Engineer: What surface does the binder cover?

Analyst: A partly hydrophobic helix and nearby loops, edged with charged residues, on a phage integrase SAM-like domain-containing protein from Vibrionaceae. All structures and outcomes here are computed predictions, untested by experiment.

Engineer: The target sequence is: MTAKYITKRLRISDRSIERHLSNMEITRLRDERYALELRFHKSRKSGSWYLVDKRSNNGRNGRAKWERLGCWPQLKASALFELLPLKLAQMATQSETTISDWLTFGDCLRWYVEHVSSSKQISTSRRSAVKSVITKHLLPALDDLPLDGVKKHHIKQLVIWPLQEQYELRTVKGYFAILKAAFMQASREELLTHNPMSAMQFAD

The starting design, a 72-residue minibinder, is: SASDAAIELFFQIFAGKLLDALRNVPDDLFERFLESPEFSQLVRDHFKRFLPSDAALDRMVRKVRRFLRRNR

Computed backbone of the complex, before any changes:
Amino acid sequence: MTAKYITKRLRISDRSIERHLSNMEITRLRDERYALELRFHKSRKSGSWYLVDKRSNNGRNGRAKWERLGCWPQLKASALFELLPLKLAQMATQSETTISDWLTFGDCLRWYVEHVSSSKQISTSRRSAVKSVITKHLLPALDDLPLDGVKKHHIKQLVIWPLQEQYELRTVKGYFAILKAAFMQASREELLTHNPMSAMQFAD
Amino acid sequence: SASDAAIELFFQIFAGKLLDALRNVPDDLFERFLESPEFSQLVRDHFKRFLPSDAALDRMVRKVRRFLRRNR
Repeated sequence: MTAKYITKRLRISDRSIERHLSNMEITRLRDERYALELRFHKSRKSGSWYLVDKRSNNGRNGRAKWERLGCWPQLKASALFELLPLKLAQMATQSETTISDWLTFGDCLRWYVEHVSSSKQISTSRRSAVKSVITKHLLPALDDLPLDGVKKHHIKQLVIWPLQEQYELRTVKGYFAILKAAFMQASREELLTHNPMSAMQFAD
Repeated sequence: SASDAAIELFFQIFAGKLLDALRNVPDDLFERFLESPEFSQLVRDHFKRFLPSDAALDRMVRKVRRFLRRNR
């Protein structure tokens, strides 16, 4: 007889796991409430807990992230559910923008100042201008701005509109161009998994 | 100031992600988690670089907790 390998969907509990252990066709239990699975090992004496985060990349071509939470039965379902809010919260708040240890727009901008300062292909005048703009006009607004989750209108409200109150449109366009240049270069250097500035235009 | 506005934005993004992630958690587990040291530590770890003192971090923990309760 050919064995079938089935994912059983149910409300996972220690009791429901025990009820299904003898059914060799069931290789995975999937919780009805969460993207949580118990995946039995071949022995059926143990298994691995997995949790998926469906929010990565807002459903673009990003793959589902599966995090292994531990081993069953060392981690019983009852104990797992007590830990689950923390695990969900940790996964939801992990950075997905950068490969480096950068957290904010300021981290990238400071890197870019150093990058420009060390480049012999950039004139001394341009290097000085970039450093001045970043230090005086961009970092005060952007130093603490998170890389993850920032939208176009956040940049407008925090950077563009306040600068337009003090400076001419042409000047603010120049500052914005430096901001875009910093992120474009960081992306070329593969320091970002995606460029948060890539779709932004000044006029938008 | 621009720094205060940026911290508010970071709060809104962080708290929004938590709200969505905890949507299906039963009310009793939700409340136990919000009162847990682990919740407080999670918030403190995310904001410790941006906030200057333990008092400011404690206020942020309470702010996130209140937001989650109100918007559940």

Are binder mutations Ser3Arg and Asn24Ile likely to harm binding?

Analyst: No, they are predicted to be neutral. Arg3 replaces a hydrogen bond to target Asp144 with a salt bridge. Ile24, in a loop, trades hydrogen bonds with target Arg33 and Tyr34 for packing against Tyr34 and Leu88. Gains and losses may cancel.

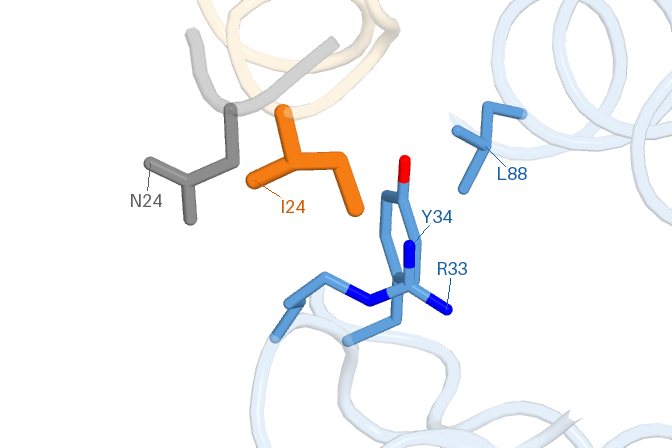
Asn24Ile near target Arg33, Tyr34 and Leu88, with the old side chain gray, the new orange and the target blue. The close-ups each come from a single predicted structure, whose polar contacts are dashed; the description keeps to bonds found in a majority of the models.

Engineer: Would Leu18Phe with Phe33Tyr leave binding unaffected?

Analyst: No, predicted binding drops sharply. Position 18 still meets target Ala89 and Thr93, and position 33 still meets Pro85, Leu86 and Ala89, so the contacts don't explain it. This snug patch may have no room for extra bulk or a hydroxyl.

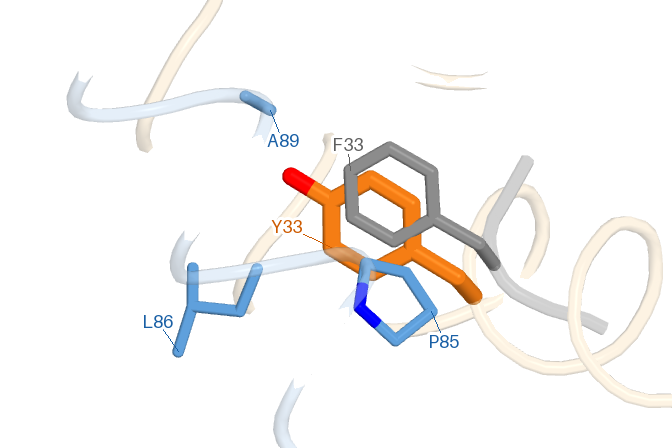
Phe33Tyr beside target Pro85, Leu86 and Ala89.

Engineer: With Ala5Ser and Leu42Phe, should we expect improvement?

Analyst: No, expect no meaningful change. Position 5 hardly engages the target either way. In the binder's third helix, Phe42 adds target Leu86 and Thr93 to leucine's partners, Ala89 and Gln90, but binder Phe33 loses Ala89, perhaps offsetting that.

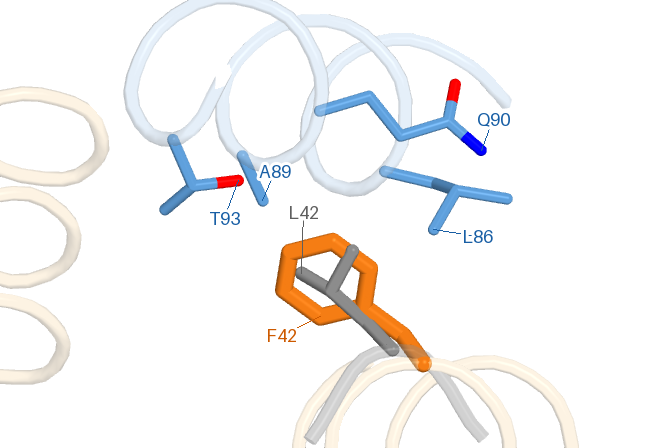
Leu42Phe with target Leu86, Ala89, Gln90 and Thr93.

Engineer: Is Ile7Val likely to hurt?

Analyst: No, it is likely neutral. Neither side chain at this first-helix position keeps in contact with the target.

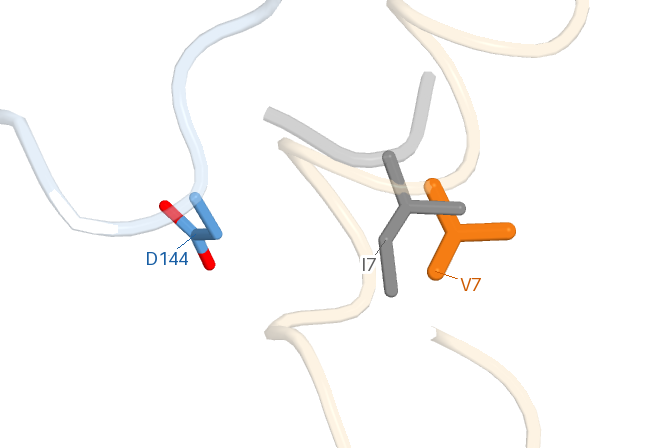
Ile7Val and target Asp144.

Engineer: Would binding stay the same with Phe10His?

Analyst: No, predicted binding rises, making this the running best. Histidine keeps phenylalanine's contact with target Pro146 and adds a hydrogen bond to the Asp144 backbone, so a polar ring seems to suit this loop. Binder Ile13 also gains packing, and Lys17 pairs with target Asp148.

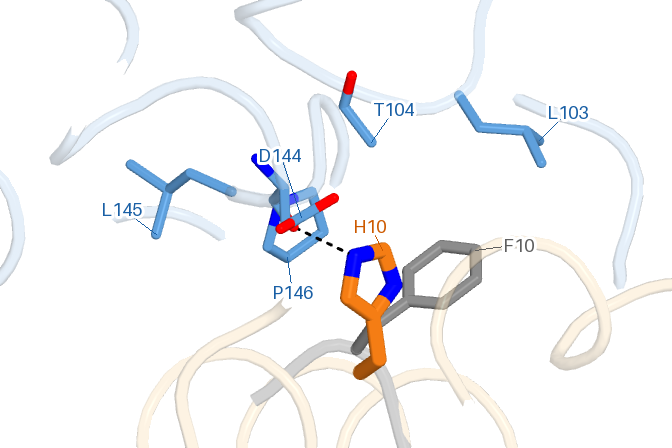
Phe10His beside target Asp144, Leu145 and Pro146.

Engineer: Should Arg49Ala improve on that?

Analyst: No, expect a decline. Alanine loses the third helix's salt bridge to target Asp107 and most of its contact with Leu103. Those apparently outweigh any repulsion between arginine and target Arg110.

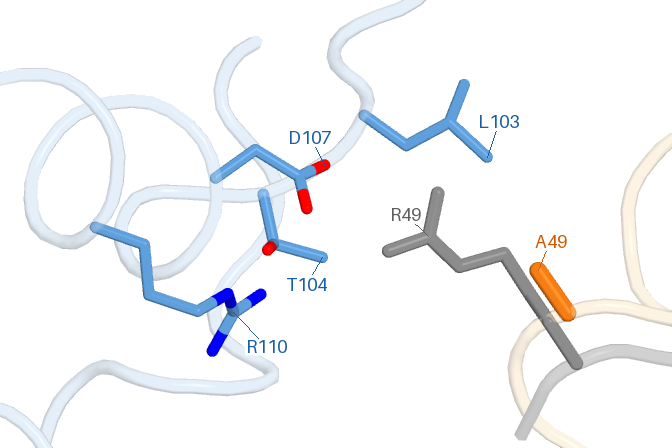
Arg49Ala near target Leu103, Asp107 and Arg110.

Engineer: Are Leu22Ile and Phe33Ile likely to be harmful?

Analyst: Yes, severely so in the prediction. Ile22 still reaches target Pro85, but Ile33 keeps only Pro85, losing Leu86 and Ala89. Losing the ring's broad coverage is a plausible cause, though neither mutation is tried alone.

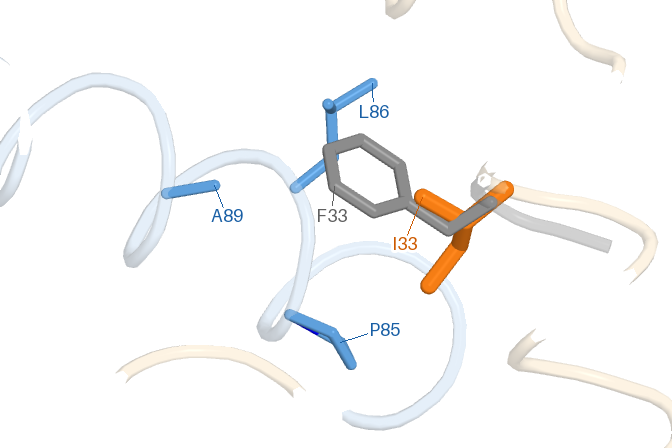
Phe33Ile with target Pro85, Leu86 and Ala89.

Engineer: Would Glu38Arg leave binding unaffected?

Analyst: Yes, essentially, as modelled. Both residues lie against target Leu86 from the third helix, suggesting that their nonpolar stems matter more than their charges.

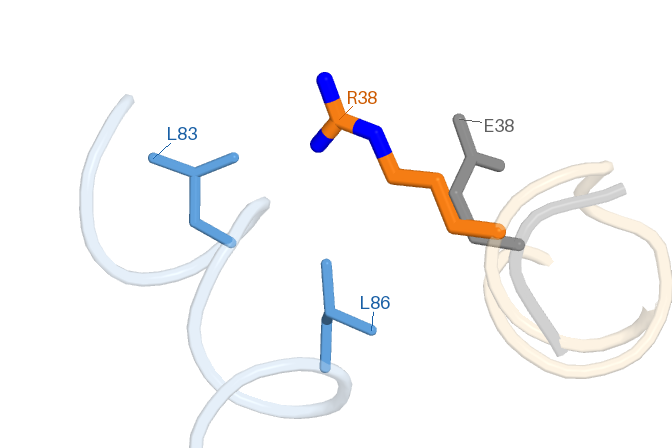
Glu38Arg near target Leu83 and Leu86.

Engineer: Should we expect a gain from Asp20Glu?

Analyst: No, expect little change. This first-helix position stays acidic, with no lasting target contact before or after.

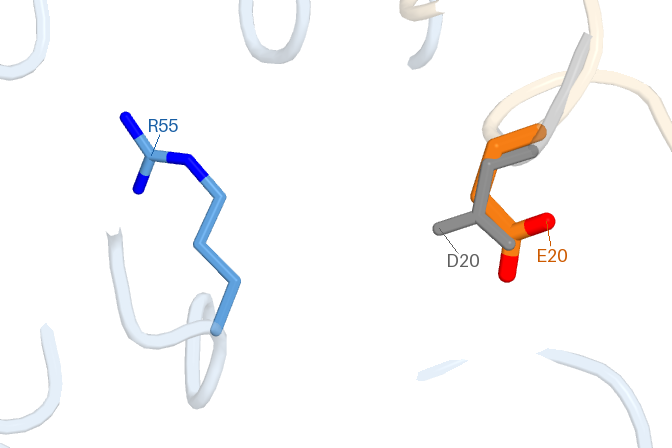
Asp20Glu and target Arg55.

Engineer: Is Leu29Phe likely to do harm?

Analyst: No, it is predicted neutral. In the second helix, leucine grazes target Phe81, Glu82 and Pro85. Phenylalanine sits more firmly against Phe81 and Glu82, without evident benefit.

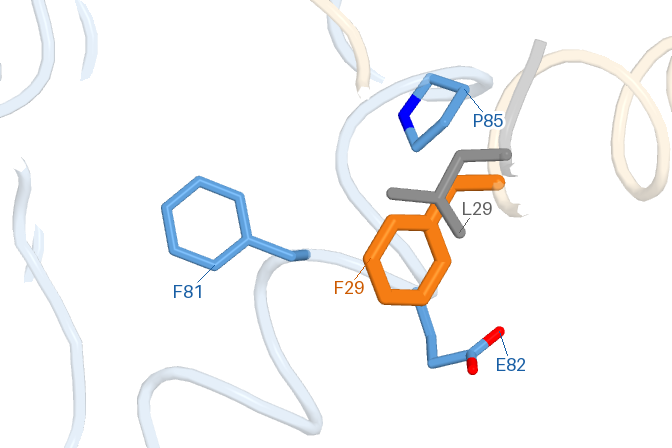
Leu29Phe beside target Phe81, Glu82 and Pro85.

Engineer: Would binding be unchanged by Ala2Leu?

Analyst: No, it is predicted to drop. Ala2 hydrogen-bonds through its backbone to target Asp144, whereas Leu2 holds no stable contact. The larger side chain may displace the binder's N-terminus.

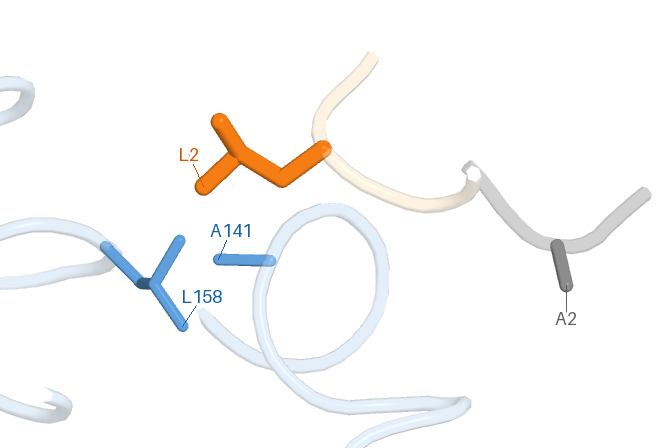
Ala2Leu with target Ala141 and Leu158, the old binder overlaid on the new pose.

Engineer: If we introduce Ala6Ile and His46Arg, should the binder improve?

Analyst: Yes, improvement is expected, and this variant becomes the running best. Ile6 rests on target Asp144 as alanine does, while Arg46, like histidine, only brushes Leu103. Binder Lys17 gains contact with target Thr93. Isoleucine may fill space better, but neither mutation can be credited separately.

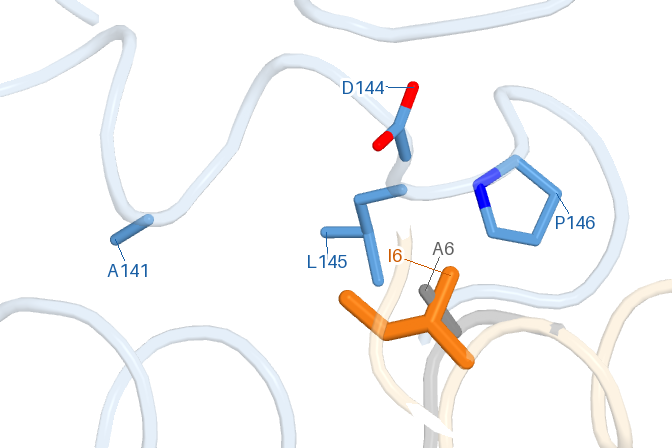
Ala6Ile near target Ala141, Asp144, Leu145 and Pro146.

Engineer: Are Lys17Arg and Val25Ala likely to harm binding?

Analyst: Yes, they are likely harmful. Arg17 keeps target Ala92 and the Asp148 salt bridge, but loses Thr93 and the like-charged Arg55. In the binder's loop, Ala25 gives up valine's hydrophobic contact with target Pro85. Either mutation could be responsible.

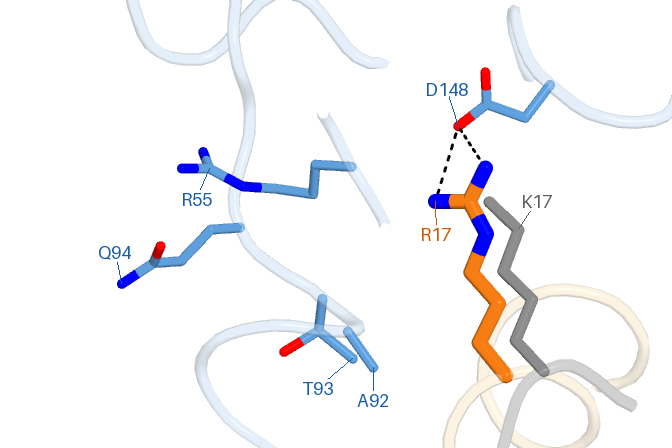
Lys17Arg among target Arg55, Ala92, Thr93 and Asp148.

Engineer: Would Ile13Tyr leave binding as it is?

Analyst: No, predicted binding rises, giving a new running best. Tyrosine keeps target Asp148 but lets go of Pro146. Binder Lys17 leaves Thr93 and switches its salt bridge from Asp148 to Glu96, while binder Arg46 and Phe50 settle against target Leu103. The benefit may come from this wider adjustment.

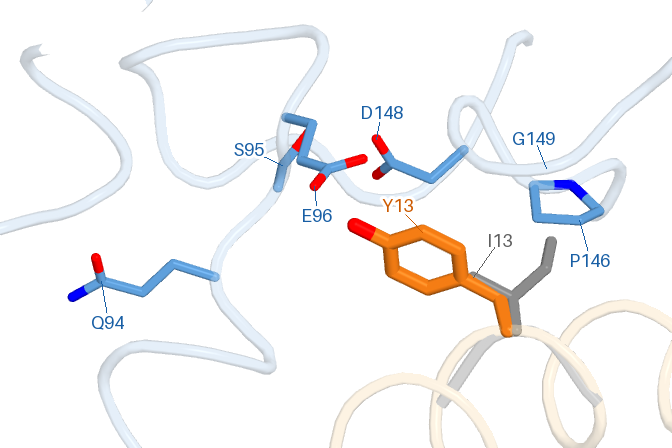
Ile13Tyr near target Glu96, Pro146, Asp148 and Gly149.

Engineer: Should His10Arg with Lys17Arg improve the binder?

Analyst: No, expect a steep decline. Arg10 keeps target Pro146 but loses the hydrogen bond to the Asp144 backbone. Arg17 retains the Glu96 salt bridge and adds a hydrogen bond to the Ala92 backbone, while binder Arg46 and Phe50 leave target Leu103. Losing histidine's bond may matter, though both declining variants with Arg17 leave that residue suspect too.

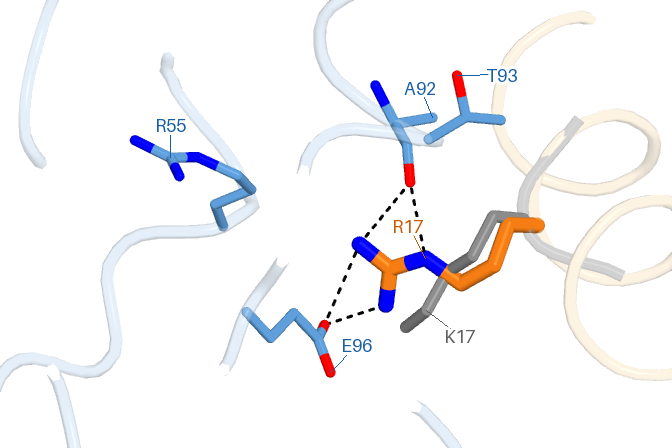
Lys17Arg with target Ala92, Thr93 and Glu96.

Engineer: Are Ile6Lys and Ala21Ser likely to be damaging?

Analyst: No, they are likely neutral. Lys6 preserves the running best's contacts with target Asp144 and Leu145, presumably through its long stem, and hydrogen-bonds to the Ala141 backbone. Ser21, small like alanine, stays against target Leu88.

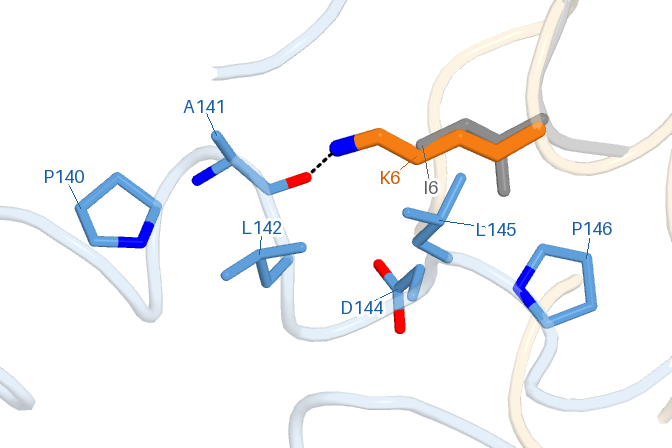
Ile6Lys beside target Ala141, Asp144 and Leu145.

Engineer: Would Leu9Met leave binding unaffected?

Analyst: Yes, essentially, by prediction. Methionine keeps leucine's contacts with target Pro146 and His154 and adds Leu145. Either hydrophobic side chain seems to fit.

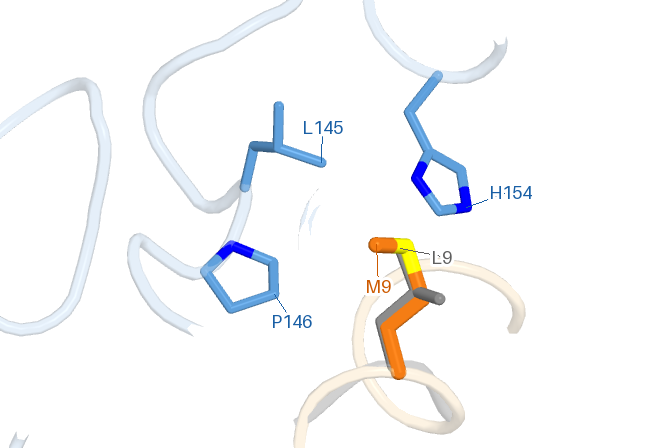
Leu9Met with target Leu145, Pro146 and His154.

Engineer: Which design is best overall?

Analyst: The one carrying Ala6Ile, Phe10His, Ile13Tyr and His46Arg. It is predicted to bind far better than the start, with a confidently modelled interface.

Its sequence is: SASDAIIELHFQYFAGKLLDALRNVPDDLFERFLESPEFSQLVRDRFKRFLPSDAALDRMVRKVRRFLRRNR

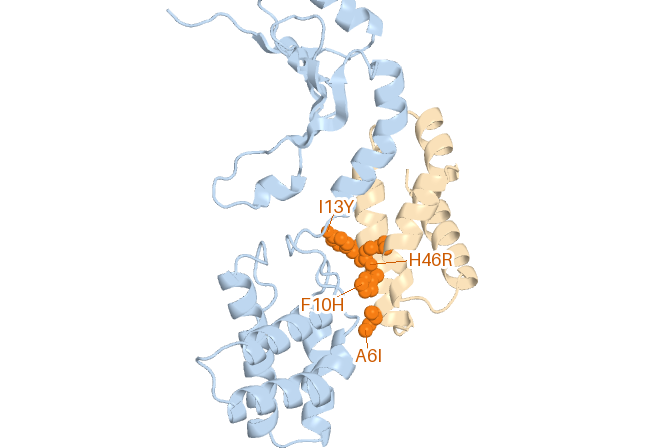
The final complex, with the target pale blue, the binder pale orange and the changed side chains as orange spheres.

Engineer: So what does this target want from a binder?

Analyst: Over the target helix from Pro85 to Thr93, the predictions favor keeping the binder's hydrophobic Leu18, Leu22, Val25 and Phe33. Paired mutations that resize or reshape these fare worse, although individual blame is uncertain.

Along the target loop from Asp144 to Asp148, they favor binder His10 for its backbone hydrogen bond, aromatic Tyr13, a small residue at 2, isoleucine or lysine at 6, and leucine or methionine at 9. Binder Lys17 and Arg49 supply positive charge for target Glu96 and Asp107, with Arg46 and Phe50 covering Leu103.

The predictions argue against shortening Arg49, putting leucine at 2, or combining arginines at 10 and 17. Binder positions 7, 20, 29 and 38 tolerate the mutations tried, and extra contacts alone do not guarantee a predicted gain.